Fitting a minibinder to a FeoA-like domain

How does a small protein hold on to a surface where greasy side chains lie among polar groups and exposed backbone? It must cover the hydrocarbon while offering partners to the polar atoms it takes away from water. Our target is a ferrous iron transporter FeoA-like domain-containing protein from Clostridia, and our binder has 71 residues. All structures and effects here come from calculation, with none measured in an experiment.

The target sequence: MSHVFSLAKLKIGQIGEIVELKENGKTTIMSEKLGIAKGMSVIVLQQAVDWLVQIGSSQITLSKEMLNNIQVKEANI

The starting binder: LEEARRRAFGRLRELRELHRQLPGGQFTASPDSDEPVGEPASPADERRIERALRKIFRAYRELREAERRAA

Co-folded model of the target and the binder:
Amino acid sequence: MSHVFSLAKLKIGQIGEIVELKENGKTTIMSEKLGIAKGMSVIVLQQAVDWLVQIGSSQITLSKEMLNNIQVKEANI
Amino acid sequence: LEEARRRAFGRLRELRELHRQLPGGQFTASPDSDEPVGEPASPADERRIERALRKIFRAYRELREAERRAA
């Protein structure tokens, strides 16, 4: 059984699958404007002050706060 | 294990470079920004990105398998 955890804990070399987006204004923007939804794959591209992640075909810059708003599980490949 | 890690990082670098090379530029979005950063990729560019992602997924699968063998 896959364990659910914050996107902030996803490591380079792992593929995440979005399980839940916490309900707030910023995650509503992600879902409505950027088309980000449950079930999408995510990988970490760069772990700088803000993280650069790939979700679907989009490259997205996320703050630490936003990383914690996204819950993922490790995807089976 | 070390070879599998190098392969995975190499594929990741290739994806970042591909984004930089596309006509729409690096498509970077932020929920904290009022405006989109770049243009949506064309269908041809979407296929290039998808191919690069498949290479990354393959490399990550090989990395996970190598990690299991080393454990």
């Amino acid at each position: 059984m896959s364990h659910v955890f914050s996107l902030a804990k996803l490591k380079i070399g792992q593929i995440g699958e979005i399980v839940e987006l916490k309900e707030n204004g910023k995650t509503t923007i992600m879902s409505e404007k950027l088309g980000i939804a449950k079930g999408m794959s995510v990988i970490v591209l760069q772990q700088a002050v803000d993280w650069l992640v790939q979700i679907g075909s989009s490259q997205i810059t996320l703050s630490k706060e936003m990383l914690n708003n996204i819950q993922v599980k490790e995807a089976n490949i | 294990l070390e070879e599998a890690r190098r392969r995975a990082f190499g594929r990741l670098r290739e994806l970042r470079e591909l984004h930089r090379q596309l006509p729409g530029g690096q498509f970077t979005a932020s929920p904290d920004s009022d405006e989109p950063v770049g243009e949506p990729a064309s269908p041809a560019d979407e296929r290039r990105i998808e191919r690069a992602l498949r290479k990354i997924f393959r490399a990550y699968r090989e990395l996970r398998e190598a990690e299991r063998r080393a454990a």

The binder's first helix lies against target L45 and Q54, its short strand runs beside target Q59 and T61, and its second helix covers target I15 and I43. Each round makes swaps in the best binder so far, which we call the parent.

We begin with L15D/F57I, a large predicted loss. In the parent, binder L15 rests against target Q54, and binder F57 against target I15. The variant has no reliable pose, so we cannot read its contacts. Burying a charge or giving up an aromatic ring could each be costly, and the pair cannot tell us which matters.

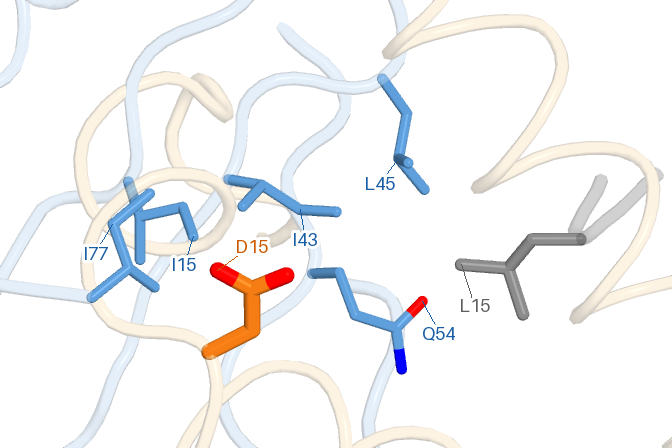
L15D, laid onto the parent's pose near target I15, I43, L45 and Q54, with the old side chain gray, the new one orange and target residues blue. Throughout, dashed lines are the polar contacts of just the one model drawn; the text follows the consensus of the predictions, so the two can differ.

L15W alone is a much poorer predicted binder. Leucine's contact with target Q54 gives way to an uncertain pose. Tryptophan is hydrophobic too, so we may infer that this spot cares about size and shape as well.

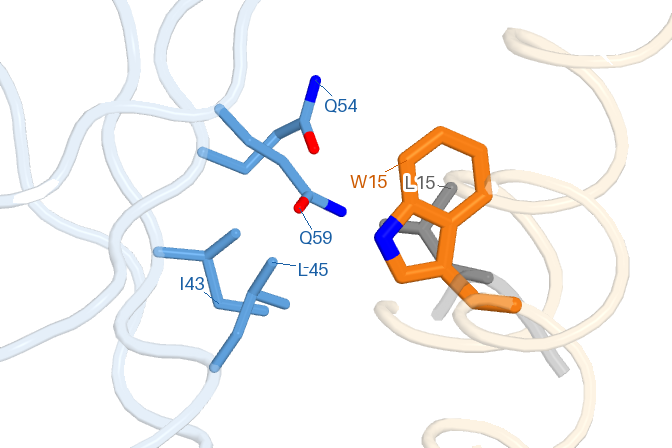
L15W with target I43, L45, Q54 and Q59.

With F27I/E46M, predicted affinity falls steeply. The parent's strand residue F27 leans on target S58, while E46, in the second helix, only grazes target S57. No dependable pose remains. The lost ring is the likelier suspect, given its closer contact, but neither swap is isolated.

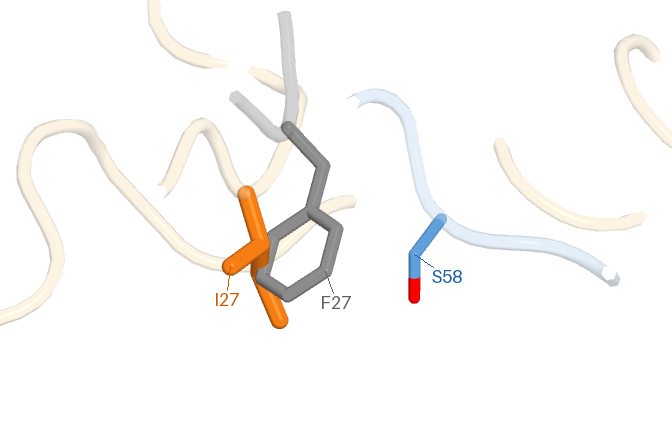
F27I beside target S58.

L12S/R64K comes out far behind in the prediction. Binder L12 in the first helix covers target L45, and R64 in the second forms a salt bridge with target E74. Lysine keeps the charge, whereas serine gives up most of a hydrophobic side chain. That suggests serine is the trouble, though the variant cannot be placed with confidence.

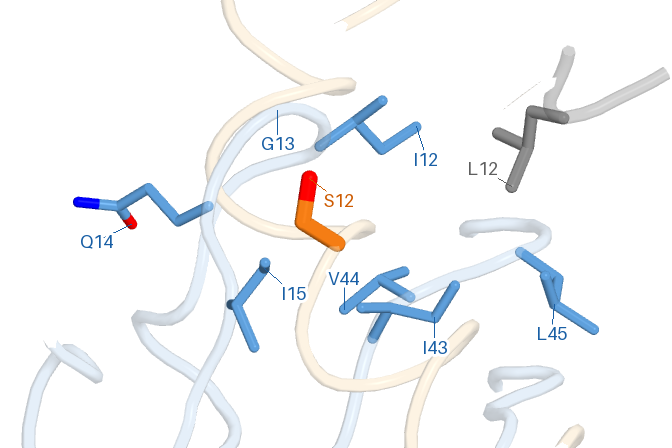
L12S, laid onto the parent's pose near target I12, I15, I43 and L45.

Next, L12R/L15M is predicted to be very damaging. The two leucines that meet target L45 and Q54 become a charged residue and a more flexible one, and the pose is again unresolved. Perhaps this helix face needs compact hydrocarbon, but we cannot divide the blame.

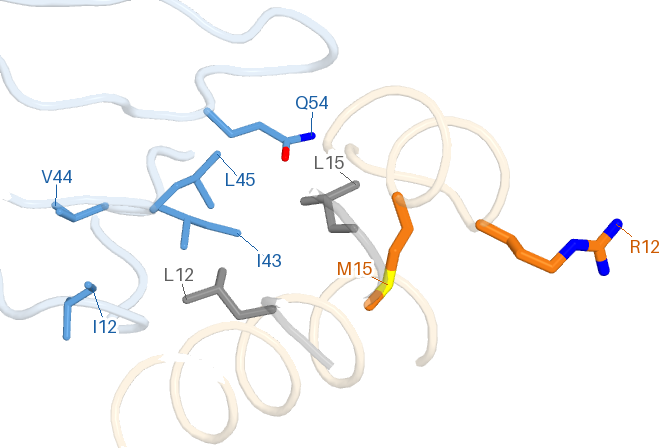
L12R/L15M with target I12, I43, L45 and Q54.

A29V brings a predicted gain and becomes the parent. On the binder's strand, alanine touches target L34; valine instead reaches M30, I60 and L62, keeping the backbone hydrogen bond to T61. Binder G25 and F27 gain backbone bonds to target Q59 and T61, while binder P31 leaves M30, L62 and M66. Valine suits a strand, and it plausibly improves both the pairing and the filling of this hydrophobic patch.

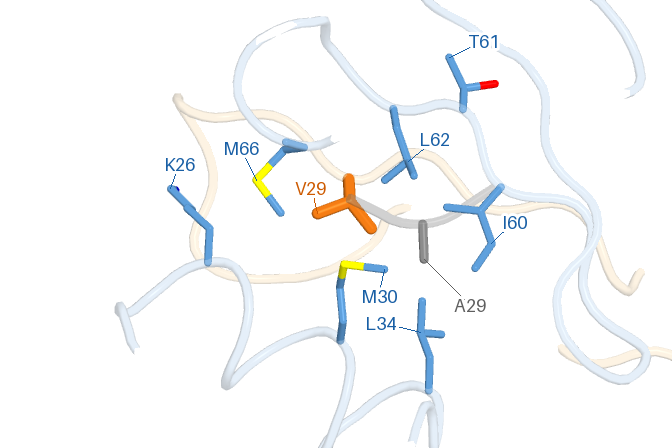
A29V, with the old binder laid onto the new pose, among target M30, L34, I60, T61 and L62.

For Q26S/P31D, predicted affinity rises, and we carry both swaps forward. In the current parent, strand residue Q26 hardly reaches target Q59; serine hydrogen-bonds to it. In the following loop, aspartate keeps proline's backbone bond to target K26 but sits near E65, a like charge. Binder L12 regains contact with target L45, while binder F9 and V29 lose G13 and I60. The new hydrogen bond may help, but neither swap can claim the credit alone.

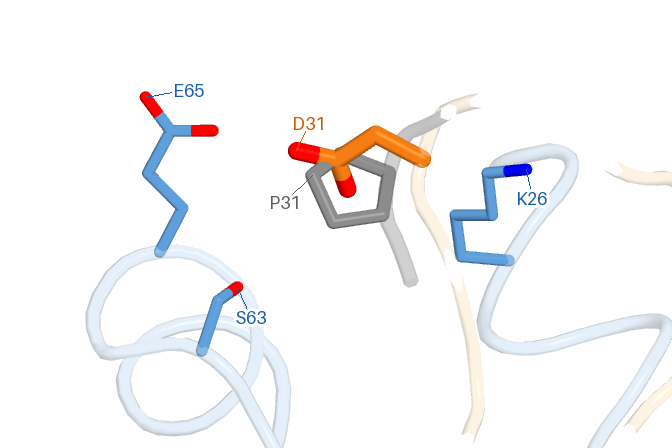
P31D near target K26, S63 and E65.

H19F/F27H gives a large predicted loss. The parent's H19, in the first helix, hydrogen-bonds to target Q54 and lies against Q59. Its F27 touches target L34 and S58 and pairs with the backbone of Q59 and T61. The variant finds no trustworthy pose. Either the lost hydrogen bond or a more polar ring beside L34 could be responsible.

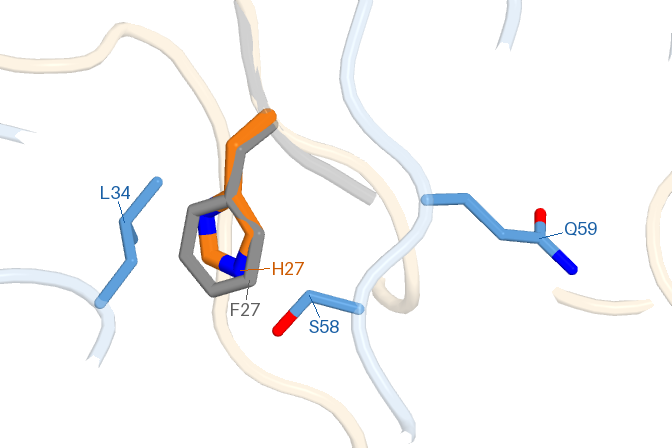
F27H with target L34, S58 and Q59.

P36D/E46D is a poorer predicted binder. The loop proline sits against target I29, K33 and L34, and aspartate makes no lasting contact there. Position 46 only brushes target S57 either way. Binder V29 gains contacts, but E35 loses its salt bridge to target K33, and D31 its bond to K26. The loop seems to loosen without proline, although both swaps may contribute.

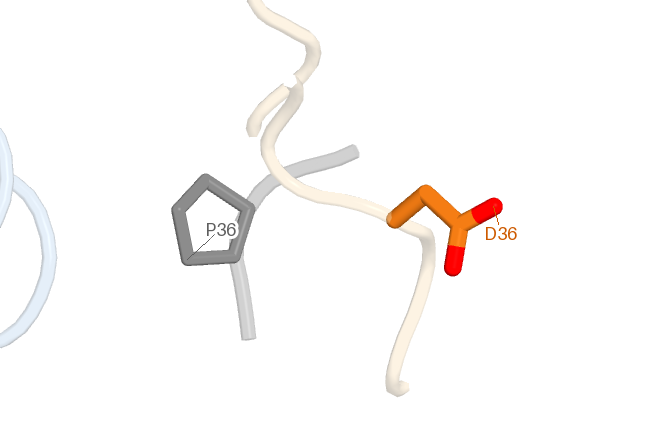
P36D, with the old binder laid onto the new pose and no target residue close enough to draw.

R16Y/R64K is predicted to be tolerated, with no clear advantage, so the parent stays. In the first helix, tyrosine trades arginine's contact with target L45 for Q46 and L52. Lysine preserves the salt bridge to target E74, and binder Y60 gains contacts with E74 and I77. This strengthens our suspicion of serine in L12S/R64K.

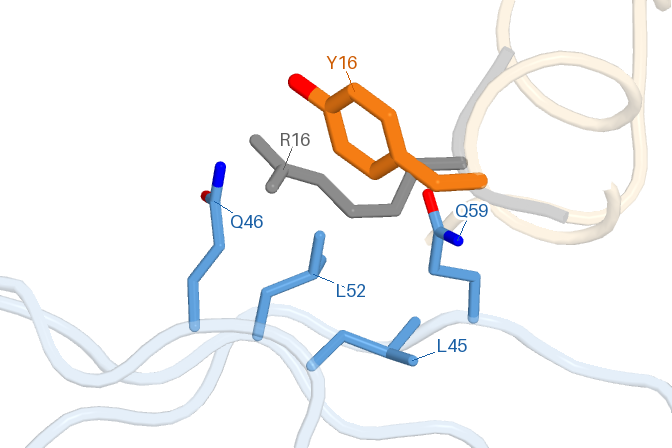
R16Y among target L45, Q46, L52 and Q59.

A8Y/V29L comes out far ahead in the prediction and is our new parent. In the first helix, A8 has no stable contact, whereas tyrosine lies on target G13 and hydrogen-bonds to its backbone. Glycine, lacking a side chain, leaves room for a ring. On the strand, leucine keeps valine's contacts with target M30, L62 and T61 and extends to M66. Binder Y60 also exchanges target G13 for I77. Both swaps look useful, but their shares are unknown.

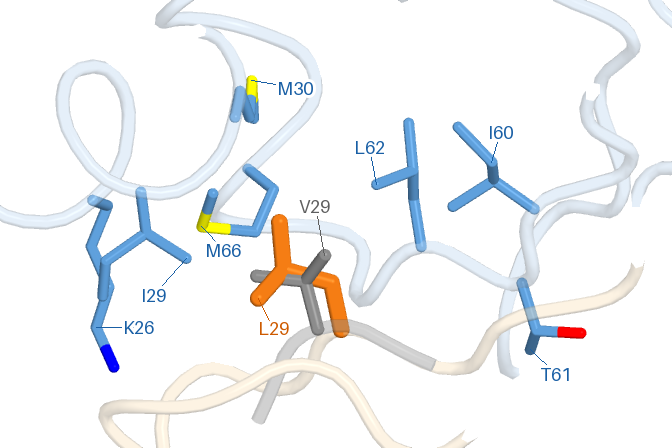
V29L with target M30, I60, T61, L62 and M66.

F57Q is predicted to be damaging. From the second helix, phenylalanine spans target I15, S41 and I77, while glutamine holds none of them steadily. This single swap suggests that the two isoleucines want a broad nonpolar cover.

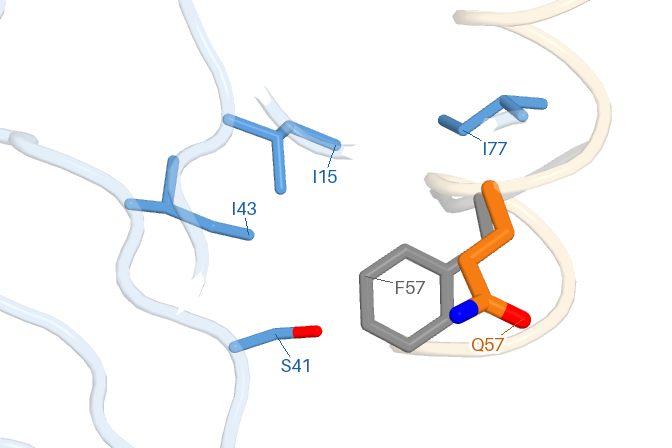
F57Q with target I15, S41, I43 and I77.

With L53Y, predicted affinity falls sharply. This second-helix leucine only skims target I43, Q54, G56 and S57. Tyrosine presses against Q54 and G56 and hydrogen-bonds to the G56 backbone, and binder F57 picks up target I43. The contacts do not explain the loss; crowding is one possibility.

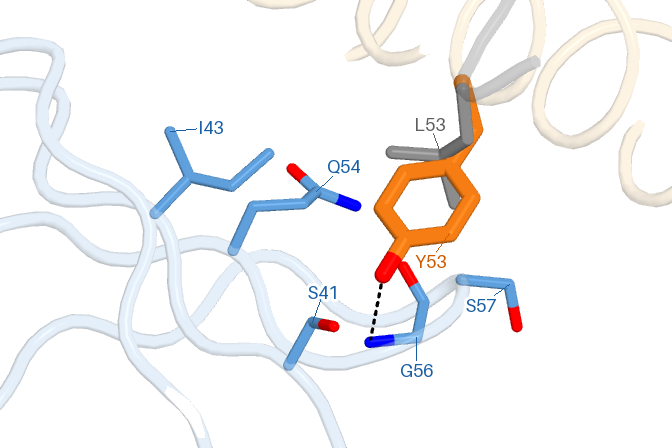
L53Y with target I43, Q54, G56 and S57.

L12I leaves predicted affinity about level and is not kept. Isoleucine covers target L45 as leucine does. Set beside the serine and arginine variants, this suggests that a medium-sized hydrophobic side chain is what counts.

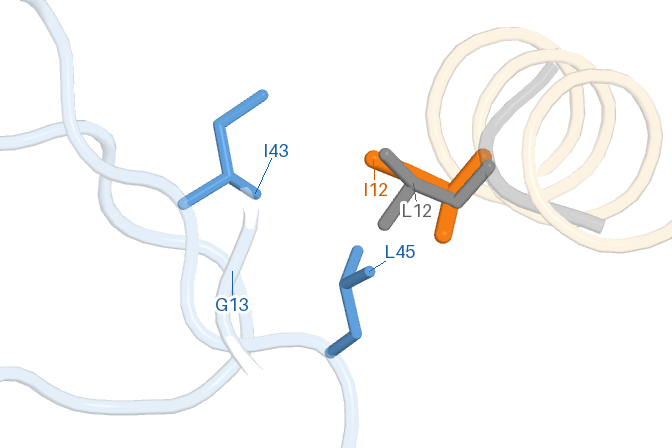
L12I with target G13, I43 and L45.

H19F alone is neutral in the prediction, so the parent stands. Phenylalanine gives up histidine's hydrogen bond to target Q54 but lies against both Q54 and Q59. Binder D34 gains target I29, and binder L12 slips off L45. The hydrogen bond appears dispensable, which points to F27H as the likely problem in the earlier pair, though the parent has since changed.

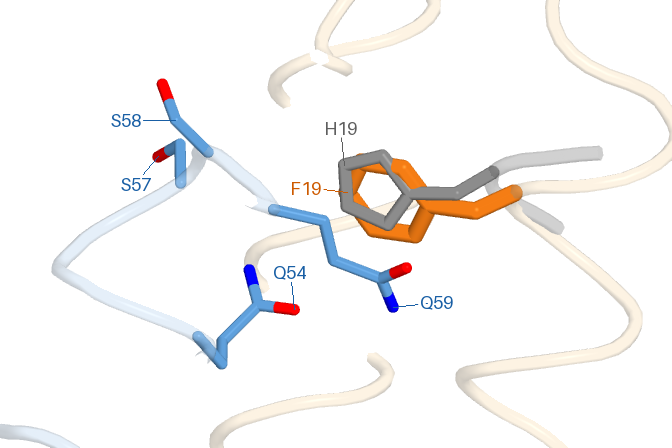
H19F with target Q54, S57, S58 and Q59.

H19F/D31P also comes out about even in the prediction and is not adopted. Phenylalanine again replaces the hydrogen bond with packing on target Q54 and Q59. Proline keeps the backbone bond to target K26 and exchanges the contact with E65 for S63. Removing the like-charge pair brings no evident benefit, so the aspartate seems to matter little either way.

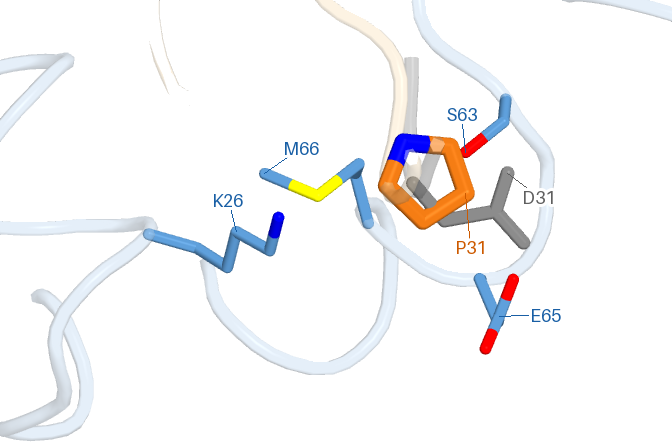
D31P near target K26, S63, E65 and M66.

The best design overall is the parent from the A8Y/V29L round. It carries A8Y/Q26S/A29L/P31D relative to the start and is a much better predicted binder, with a confidently modelled interface.

Its sequence: LEEARRRYFGRLRELRELHRQLPGGSFTLSDDSDEPVGEPASPADERRIERALRKIFRAYRELREAERRAA

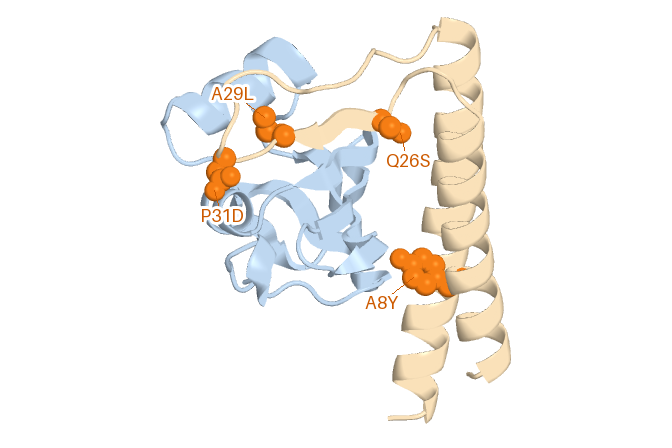
The final complex, with the target pale blue, the binder pale orange and side chains that differ from the start as orange spheres.

So what does this target want? The predictions favor a binder strand paired with the backbone of target Q59 and T61, with phenylalanine at binder 27 and an aliphatic side chain larger than alanine at 29, facing target M30, L62 and M66. On the first helix, they favor leucine or isoleucine at 12 over target L45, leucine at 15 against Q54, and, on evidence from a paired swap, tyrosine at 8 over G13. On the second, they favor phenylalanine at 57 over target I15 and I77, with Y60 alongside and either positive residue at 64 for target E74. Loop proline 36 seems worth keeping, while binder positions 16, 19 and 31 allow some variety.

The predictions argue against large rings at binder 15 and 53 and against glutamine at 57. Less directly, they warn against polar or charged residues at 12, 15, 27 and 36. And as L53Y shows, an added hydrogen bond need not mean a predicted gain.